Student: What is the target, and where is the site?

Tutor: It is an AsnC family protein from Actinomycetes, or possibly one domain of it. The site is a helical face and the nearby C-terminal loop. All structures and outcomes here come from computation, not experiment.

Student: The target sequence is: MVDTTTNDPNDPVGHLVALRAVAEARRDLDDREYFHVLQARALGVSWEGIASALGVSRQAVHRRFRRRIAGDALATS

The starting antibody Fv, numbered sequentially along each chain, is: VH: QVQLQQPGTDLVKPGASVKLSCKASGYNFKYYAMHWVKQRPGQGLEWIGNIYPLFGNINQNEKFKNKATLTVDKSSSTAYMHLSSLTSEDSAVYYCAIGPLAPAYWGQGTTLTVSS VL: DIVMTQSQKFMSTSVGDRVSVTCKASQNVNKNVAWYQQKPGQSPKALIYSASNRYSGVPDRFTGSGSGTDFTLTISDVQSEDLTEYFCEQYYPSSSTFGGGTKLEIK

Here is the predicted structure of the unmutated complex.
Amino acid sequence: MVDTTTNDPNDPVGHLVALRAVAEARRDLDDREYFHVLQARALGVSWEGIASALGVSRQAVHRRFRRRIAGDALATS
Amino acid sequence: QVQLQQPGTDLVKPGASVKLSCKASGYNFKYYAMHWVKQRPGQGLEWIGNIYPLFGNINQNEKFKNKATLTVDKSSSTAYMHLSSLTSEDSAVYYCAIGPLAPAYWGQGTTLTVSS
Amino acid sequence: DIVMTQSQKFMSTSVGDRVSVTCKASQNVNKNVAWYQQKPGQSPKALIYSASNRYSGVPDRFTGSGSGTDFTLTISDVQSEDLTEYFCEQYYPSSSTFGGGTKLEIK
Repeated sequence: MVDTTTNDPNDPVGHLVALRAVAEARRDLDDREYFHVLQARALGVSWEGIASALGVSRQAVHRRFRRRIAGDALATS
Repeated sequence: QVQLQQPGTDLVKPGASVKLSCKASGYNFKYYAMHWVKQRPGQGLEWIGNIYPLFGNINQNEKFKNKATLTVDKSSSTAYMHLSSLTSEDSAVYYCAIGPLAPAYWGQGTTLTVSS
Repeated sequence: DIVMTQSQKFMSTSVGDRVSVTCKASQNVNKNVAWYQQKPGQSPKALIYSASNRYSGVPDRFTGSGSGTDFTLTISDVQSEDLTEYFCEQYYPSSSTFGGGTKLEIK
């Protein structure tokens, strides 16, 4: 769980520190998500299967990962 | 383009240790396992192990468990293999290789010579 | 440990022929087999993954087949550059072993 508590809600520095923590957690989750998508695809898992596991539509999953995959030389081999 | 850069040669004495490097470029280093493979002169290929940079987890051939130690430096996109207690049996070409599952792209190999 | 056996270390063939290189696993590895070509003085080149899928840029004359324990790399219309060494590899489930290699030579 990312802690977004601030000591002084009227101090803008505290909110910037919290936003940095949120951004770092989001990057970590994104890395983990992409890694597992890559591995699942390499093992032949369908986009339907990935979408089901993530709780989103197939079109959303395909649209969301298309740009990253296009920029990844190993993923497009 | 995917590239795995390895030093061409290294000469070491018996009983010493060596740290072999593999610098990666042209792909996102943290998402793919780096494999290490041994090939003695005129012999076949022998898988040493792999390391997943994102999590740091390692799978290793039991034969090399006490011989080889695998590490990565994500900030420099470099994988390392440390070989200890070197003997003439360790004289070989050592490849690094990368792929989503099986090794797809291979470095040119480092020729390690262990000699008195 | 899973042993991958390539029973013929050497095979003779001619340009234009069809040749099959075999590989036998000591236990079921499903389709988790790859094939590699290695020319003298060079690093291996990946040809096939998942028993039958060609990597991009690999000529159509290379065909992989098999599942379970018996695997075959077939080269149709052999070219002079194909007269080199071939290795199979199993990568199931989290470890890997290579076959001993098969060298194709001119008849």

What about VH Y27R, Y31S and Y52H together?

Tutor: VH Y27 touches target L74, and VH Y52 touches F35. VH Y31 lies against target D31, Y34, F35 and L38, hydrogen-bonding to D31 and R68. The result is a large predicted loss, with no reliable pose. Replacing these tyrosines may strip away nonpolar contact.

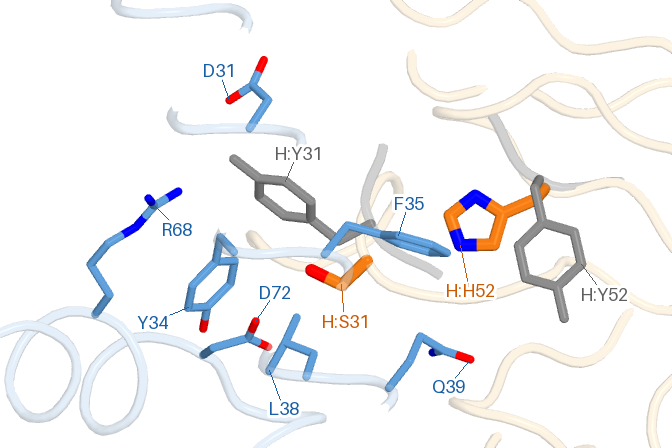
VH Y31S and Y52H on the earlier pose near target D31, F35 and R68, with old side chains gray, new ones orange and target residues blue. Here and below, any dashes link polar atoms that lie close in one sampled model; the text goes by what most predictions agree on, which may be fewer bonds.

Student: And VH I98R alone?

Tutor: I98, in CDR-H3, rests on target L74. The edit is predicted to weaken binding. The pose is uncertain, but a long, charged side chain probably suits that leucine poorly.

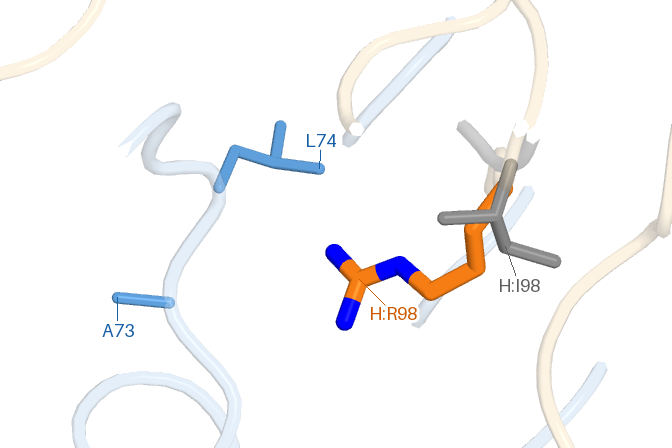
VH I98R beside target A73 and L74.

Student: What of VH Y27K, Y32F and L101F?

Tutor: VH Y27 meets target L74, and VH L101 meets A42 and L43. VH Y32 touches target L38, D72 and L74, hydrogen-bonding to D72 and the A75 backbone. This mutant is far less likely to bind, by the model. No dependable pose emerges to explain why.

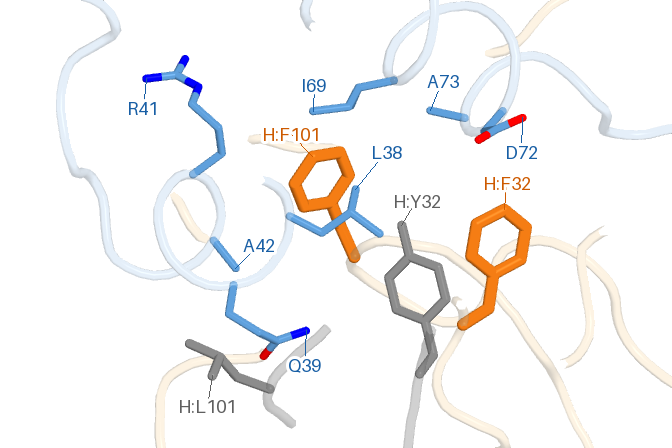
VH Y32F and L101F near target L38, A42 and D72.

Student: How does VH P100I fare?

Tutor: The proline's backbone hydrogen-bonds to target Q39. Predicted binding is essentially unchanged, so the starting design remains the current lead. Isoleucine keeps that bond and adds contact with target L38, Q39 and A42, but VH Y31 loses target F35, perhaps offsetting the benefit.

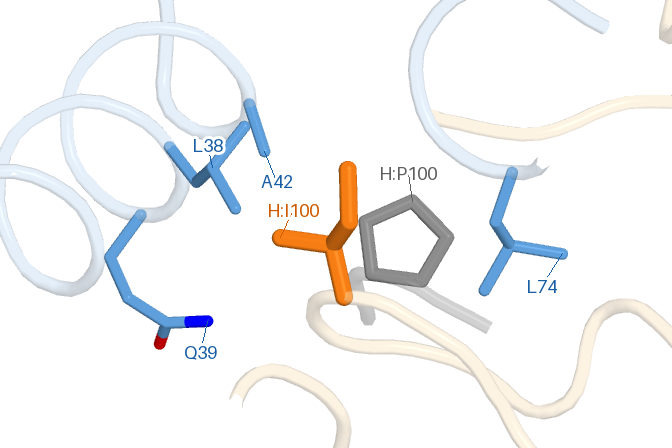
VH P100I beside target L38, Q39 and A42.

Student: Suppose we combine VH Y31F, L54F, I98F and L101Q.

Tutor: VH Y31 bonds to target D31 and R68, while VH L54 touches D31 and F35. VH I98 meets target L74, and VH L101 meets A42 and L43. The combination is expected to reduce affinity sharply, and its placement is unresolved. Crowding or glutamine's polarity could contribute, but no edit is isolated.

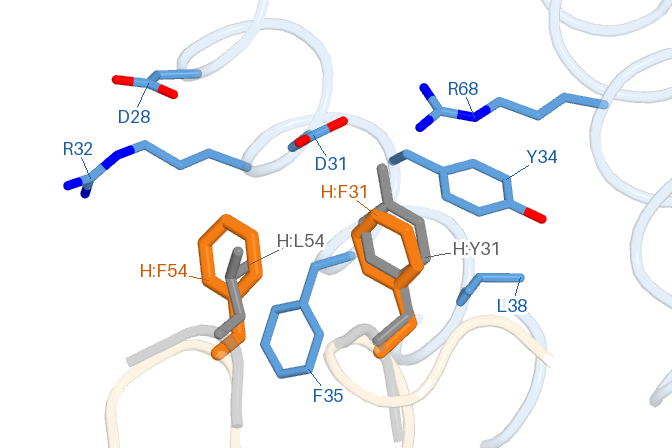
VH Y31F and L54F near target D31, Y34 and F35.

Student: What about just VH Y31L?

Tutor: The tyrosine bonds to target D31 and R68 and lies against Y34, F35 and L38. Leucine is predicted to impair binding. There is no trustworthy pose, but it may fit those aromatic neighbours less well than a flat ring.

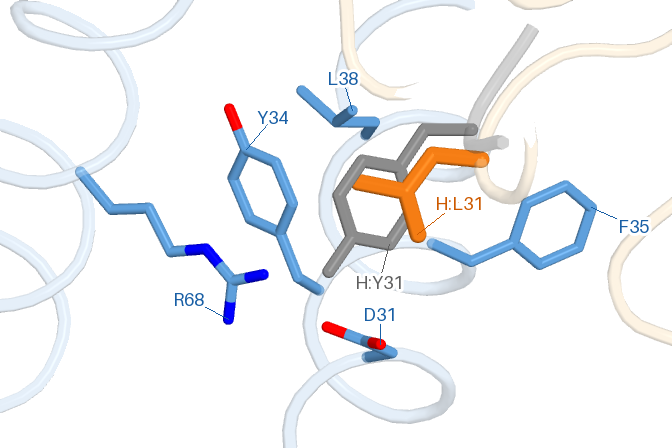
VH Y31L beside target D31, Y34, F35 and R68.

Student: And VH Y27F, K30R, P100A and Y105L?

Tutor: Both tyrosines touch target L74, VH K30 forms a salt bridge with target D31, and VH P100 bonds to target Q39. This is a predicted loss. VH F27 and R30 keep their roles, but the pose shifts: VH A100 touches target L38 without the Q39 bond, and VH L105 has no lasting contact. VH Y31 also loses target F35 and L38, and VH Y32 its A75 bond, so the cost seems widely spread.

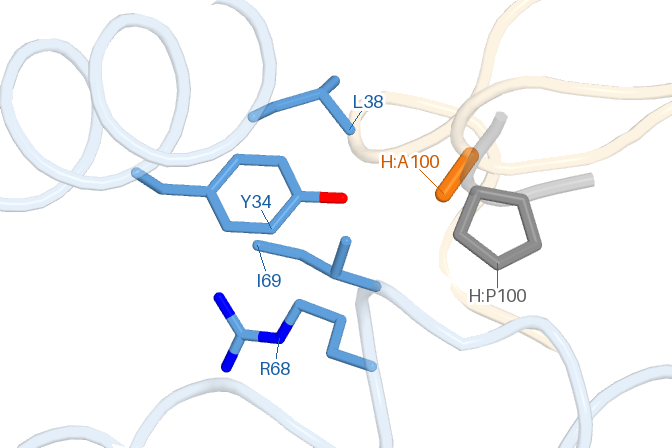
VH P100A near target Y34, L38 and R68, with the old binder laid onto the new pose.

Student: What happens with VH Y32I, L54F and Y105T?

Tutor: VH Y32 spans target L38 and the loop, VH L54 meets target D31 and F35, and VH Y105 meets target L74. Predicted binding weakens greatly, and the model cannot settle on a pose. Losing rings beside the loop may matter, as may the extra bulk at VH 54.

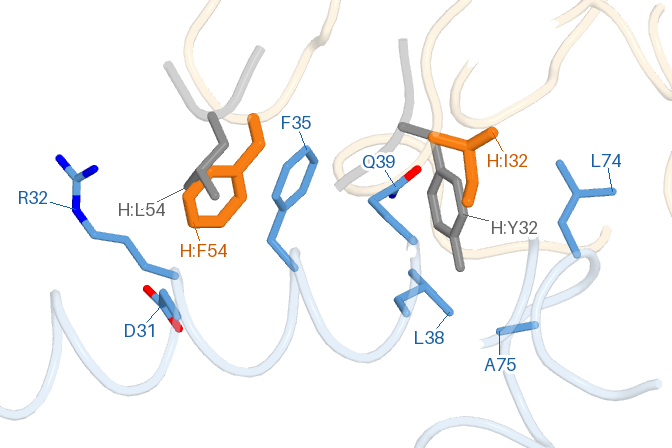
VH Y32I and L54F near target F35, L38 and L74.

Student: How about VH Y31F, Y32F and P100I?

Tutor: The tyrosines hydrogen-bond to target D31, R68, D72 and A75, and the proline to Q39. This mutant is predicted to strengthen binding and becomes the current lead.

The hydroxyl bonds go, but VH F31 still touches target D31, Y34 and F35, and VH F32 touches L38, D72 and L74. VH I100 keeps the Q39 bond and contacts target L38, Q39, A42 and A75. VL Y55 gains target S77, while VH Y105 leaves L74. Since P100I alone is neutral, the phenylalanines probably contribute, perhaps because burying a hydroxyl can cost more than its bonds repay. Both also appear in losing mutants, so context matters.

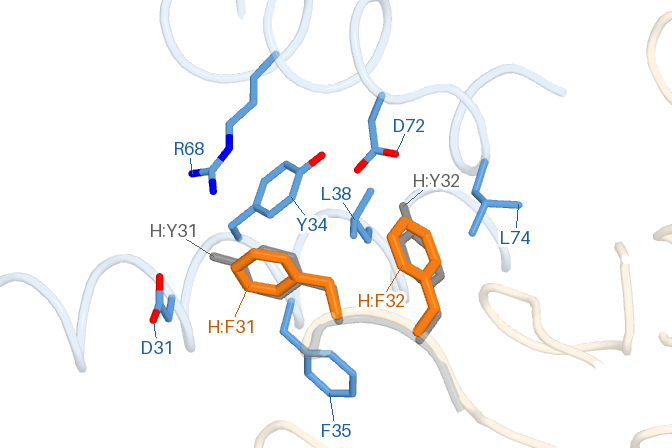
VH Y31F and Y32F near target D31, F35, D72 and L74.

Student: What does VH F55Y do?

Tutor: This CDR-H2 ring lies against target R32 and F35. The edit gives a predicted gain and joins the current lead. Tyrosine keeps those contacts and reaches target H36 with a hydrogen bond, the likely benefit. VH K30 also nestles against target D31, and VL Y92 gains target L43.

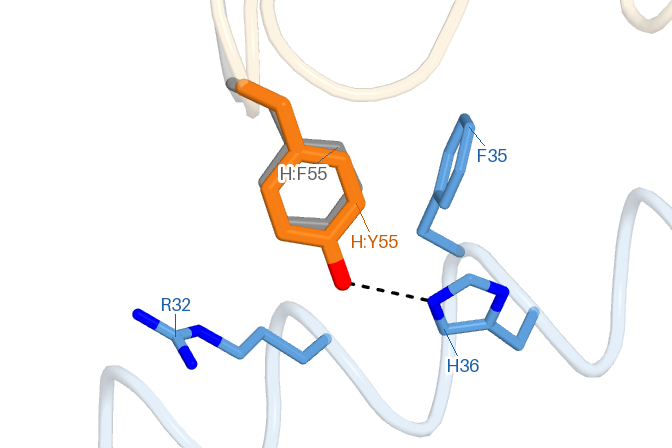
VH F55Y beside target R32, F35 and H36.

Student: And VH K30Q, L54M and I100Y?

Tutor: VH K30 pairs with target D31, VH L54 now touches D31, R32 and F35, and VH I100 lies along L38, Q39 and A42. The mutant is less likely to bind, by the model. Methionine keeps the leucine's contacts, but glutamine reduces the salt bridge to a hydrogen bond. VH Y100 trades target Q39 for backbone bonds to L38 and A42, and both VH L101 and VL Y92 lose target L43. Any of these losses could be responsible.

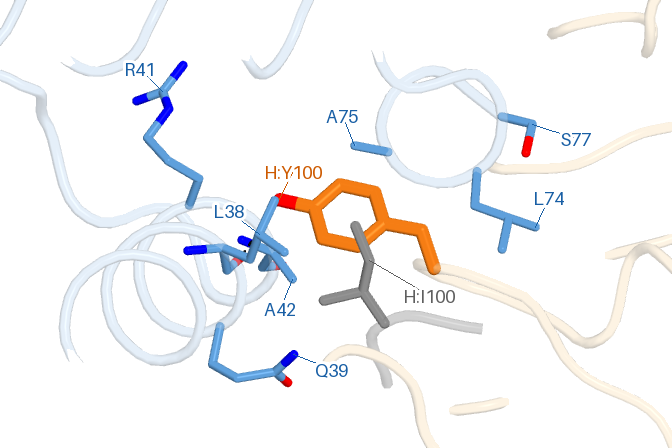
VH I100Y near target L38, Q39 and A42.

Student: What about VH L54K by itself?

Tutor: The leucine covers target D31, R32 and F35. Lysine is predicted to impair binding severely and yields no credible pose. Despite the nearby aspartate, its charge may be unwelcome beside the target's arginine and phenylalanine.

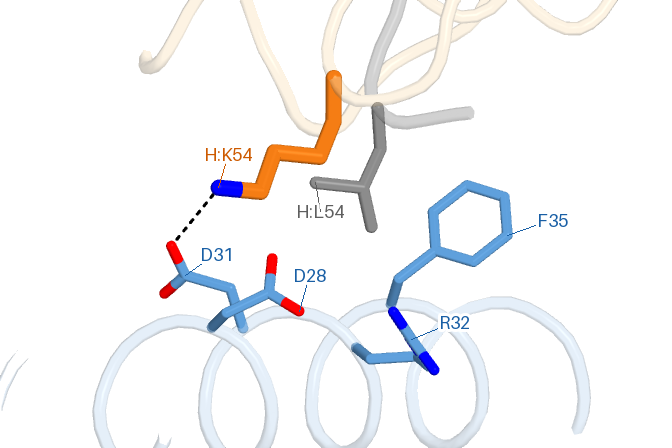
VH L54K beside target D28, D31, R32 and F35.

Student: What of VH F31Y, F32H and Y55F?

Tutor: VH F31 touches target D31, Y34 and F35, VH F32 touches L38, D72 and L74, and VH Y55 bonds to H36. A large predicted loss follows. VH Y31 regains its hydrogen bonds but loses target F35, and VH H32 bonds to target D72 but loses L38. The H36 bond and VL Y92's contact with target L43 also go. Apparently the new polar bonds cannot make up for this.

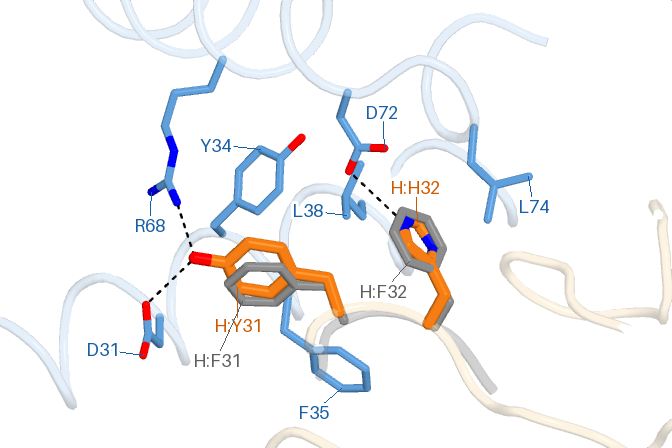
VH F31Y and F32H near target D31, F35, L38 and D72.

Student: And VH F31Y, L54G and Y55F?

Tutor: All of these residues touch target F35, and VH Y55 also bonds to H36. The edits are expected to reduce affinity greatly, with no convincing pose. Glycine plausibly leaves a gap over F35, though the accompanying reversions may share the blame.

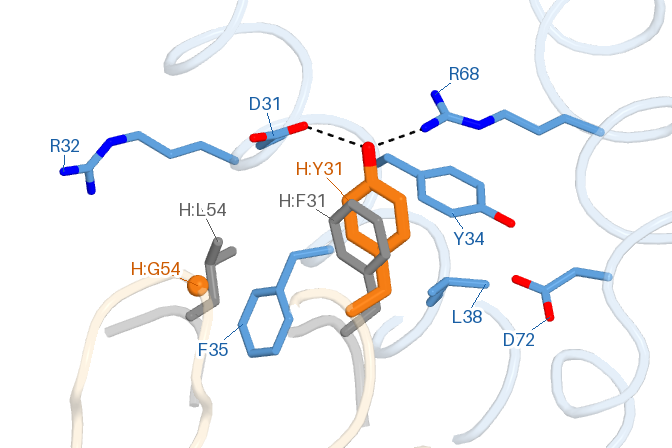
VH F31Y and L54G near target D31, R32 and F35.

Student: How do VH I98T, A104V and Y105E fare with VL Y49V?

Tutor: VH I98 touches target L74, VH A104 and Y105 have no persistent contact, and VL Y49 grazes target S77. Together the edits are predicted to improve binding, and this becomes the current lead.

VH T98 and E105 touch target L74, VH V104 meets S77, and VL V49 still only brushes it. VH I100 adds contact and a backbone bond with target S77. VH K30 loses some contact with target D31 but keeps the salt bridge. A closer fit around the C-terminus may explain the gain, though no edit can be credited alone.

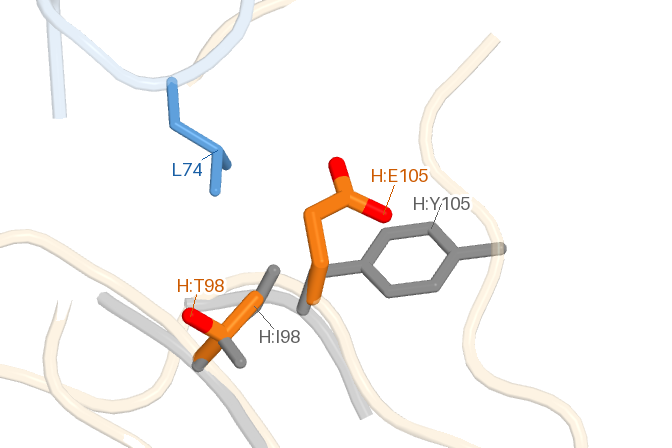
VH I98T and Y105E beside target L74.

Student: Which design is best overall?

Tutor: That last mutant, a large predicted gain over the start, with a confidently modelled interface. It carries VH Y31F, Y32F, F55Y, I98T, P100I, A104V and Y105E, plus VL Y49V.

Its sequence is: VH: QVQLQQPGTDLVKPGASVKLSCKASGYNFKFFAMHWVKQRPGQGLEWIGNIYPLYGNINQNEKFKNKATLTVDKSSSTAYMHLSSLTSEDSAVYYCATGILAPVEWGQGTTLTVSS VL: DIVMTQSQKFMSTSVGDRVSVTCKASQNVNKNVAWYQQKPGQSPKALIVSASNRYSGVPDRFTGSGSGTDFTLTISDVQSEDLTEYFCEQYYPSSSTFGGGTKLEIK

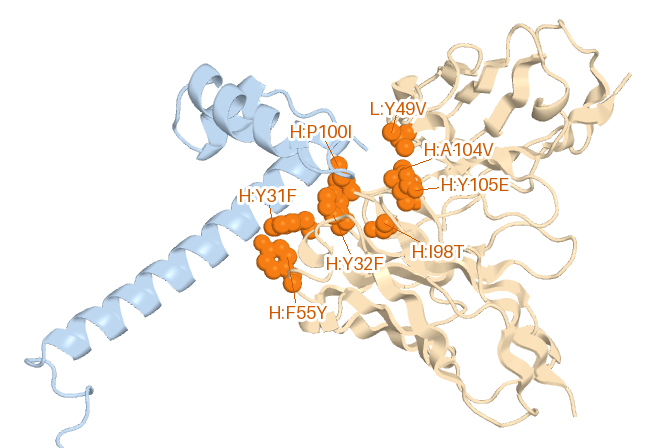
The final complex, with the target pale blue, the binder pale orange and side chains differing from the start as orange spheres.

Student: So what does this target want from a binder?

Tutor: The predictions favor an interface carried mostly by VH. Around target F35, they favor phenylalanine at VH 31, leucine at 54 and tyrosines at 52 and 55, the latter bonding to target H36. The best design also keeps VH K30 paired with target D31.

Phenylalanine at VH 32 spans target L38 and L74, while isoleucine at VH 100 links Q39 to S77. VH L101 and VL Y92 cover target L43. VH V2, Y27, T98 and E105 surround target L74, and VH V104 meets S77, although the edits at 98, 104 and 105 are supported only as a group with VL Y49V.

The predictions most directly disfavor leucine at VH 31, lysine at 54 and arginine at 98. Combined edits also argue against losing the ring at VH 32, or trading nonpolar contact with target F35, L38 and L43 for extra hydrogen bonds.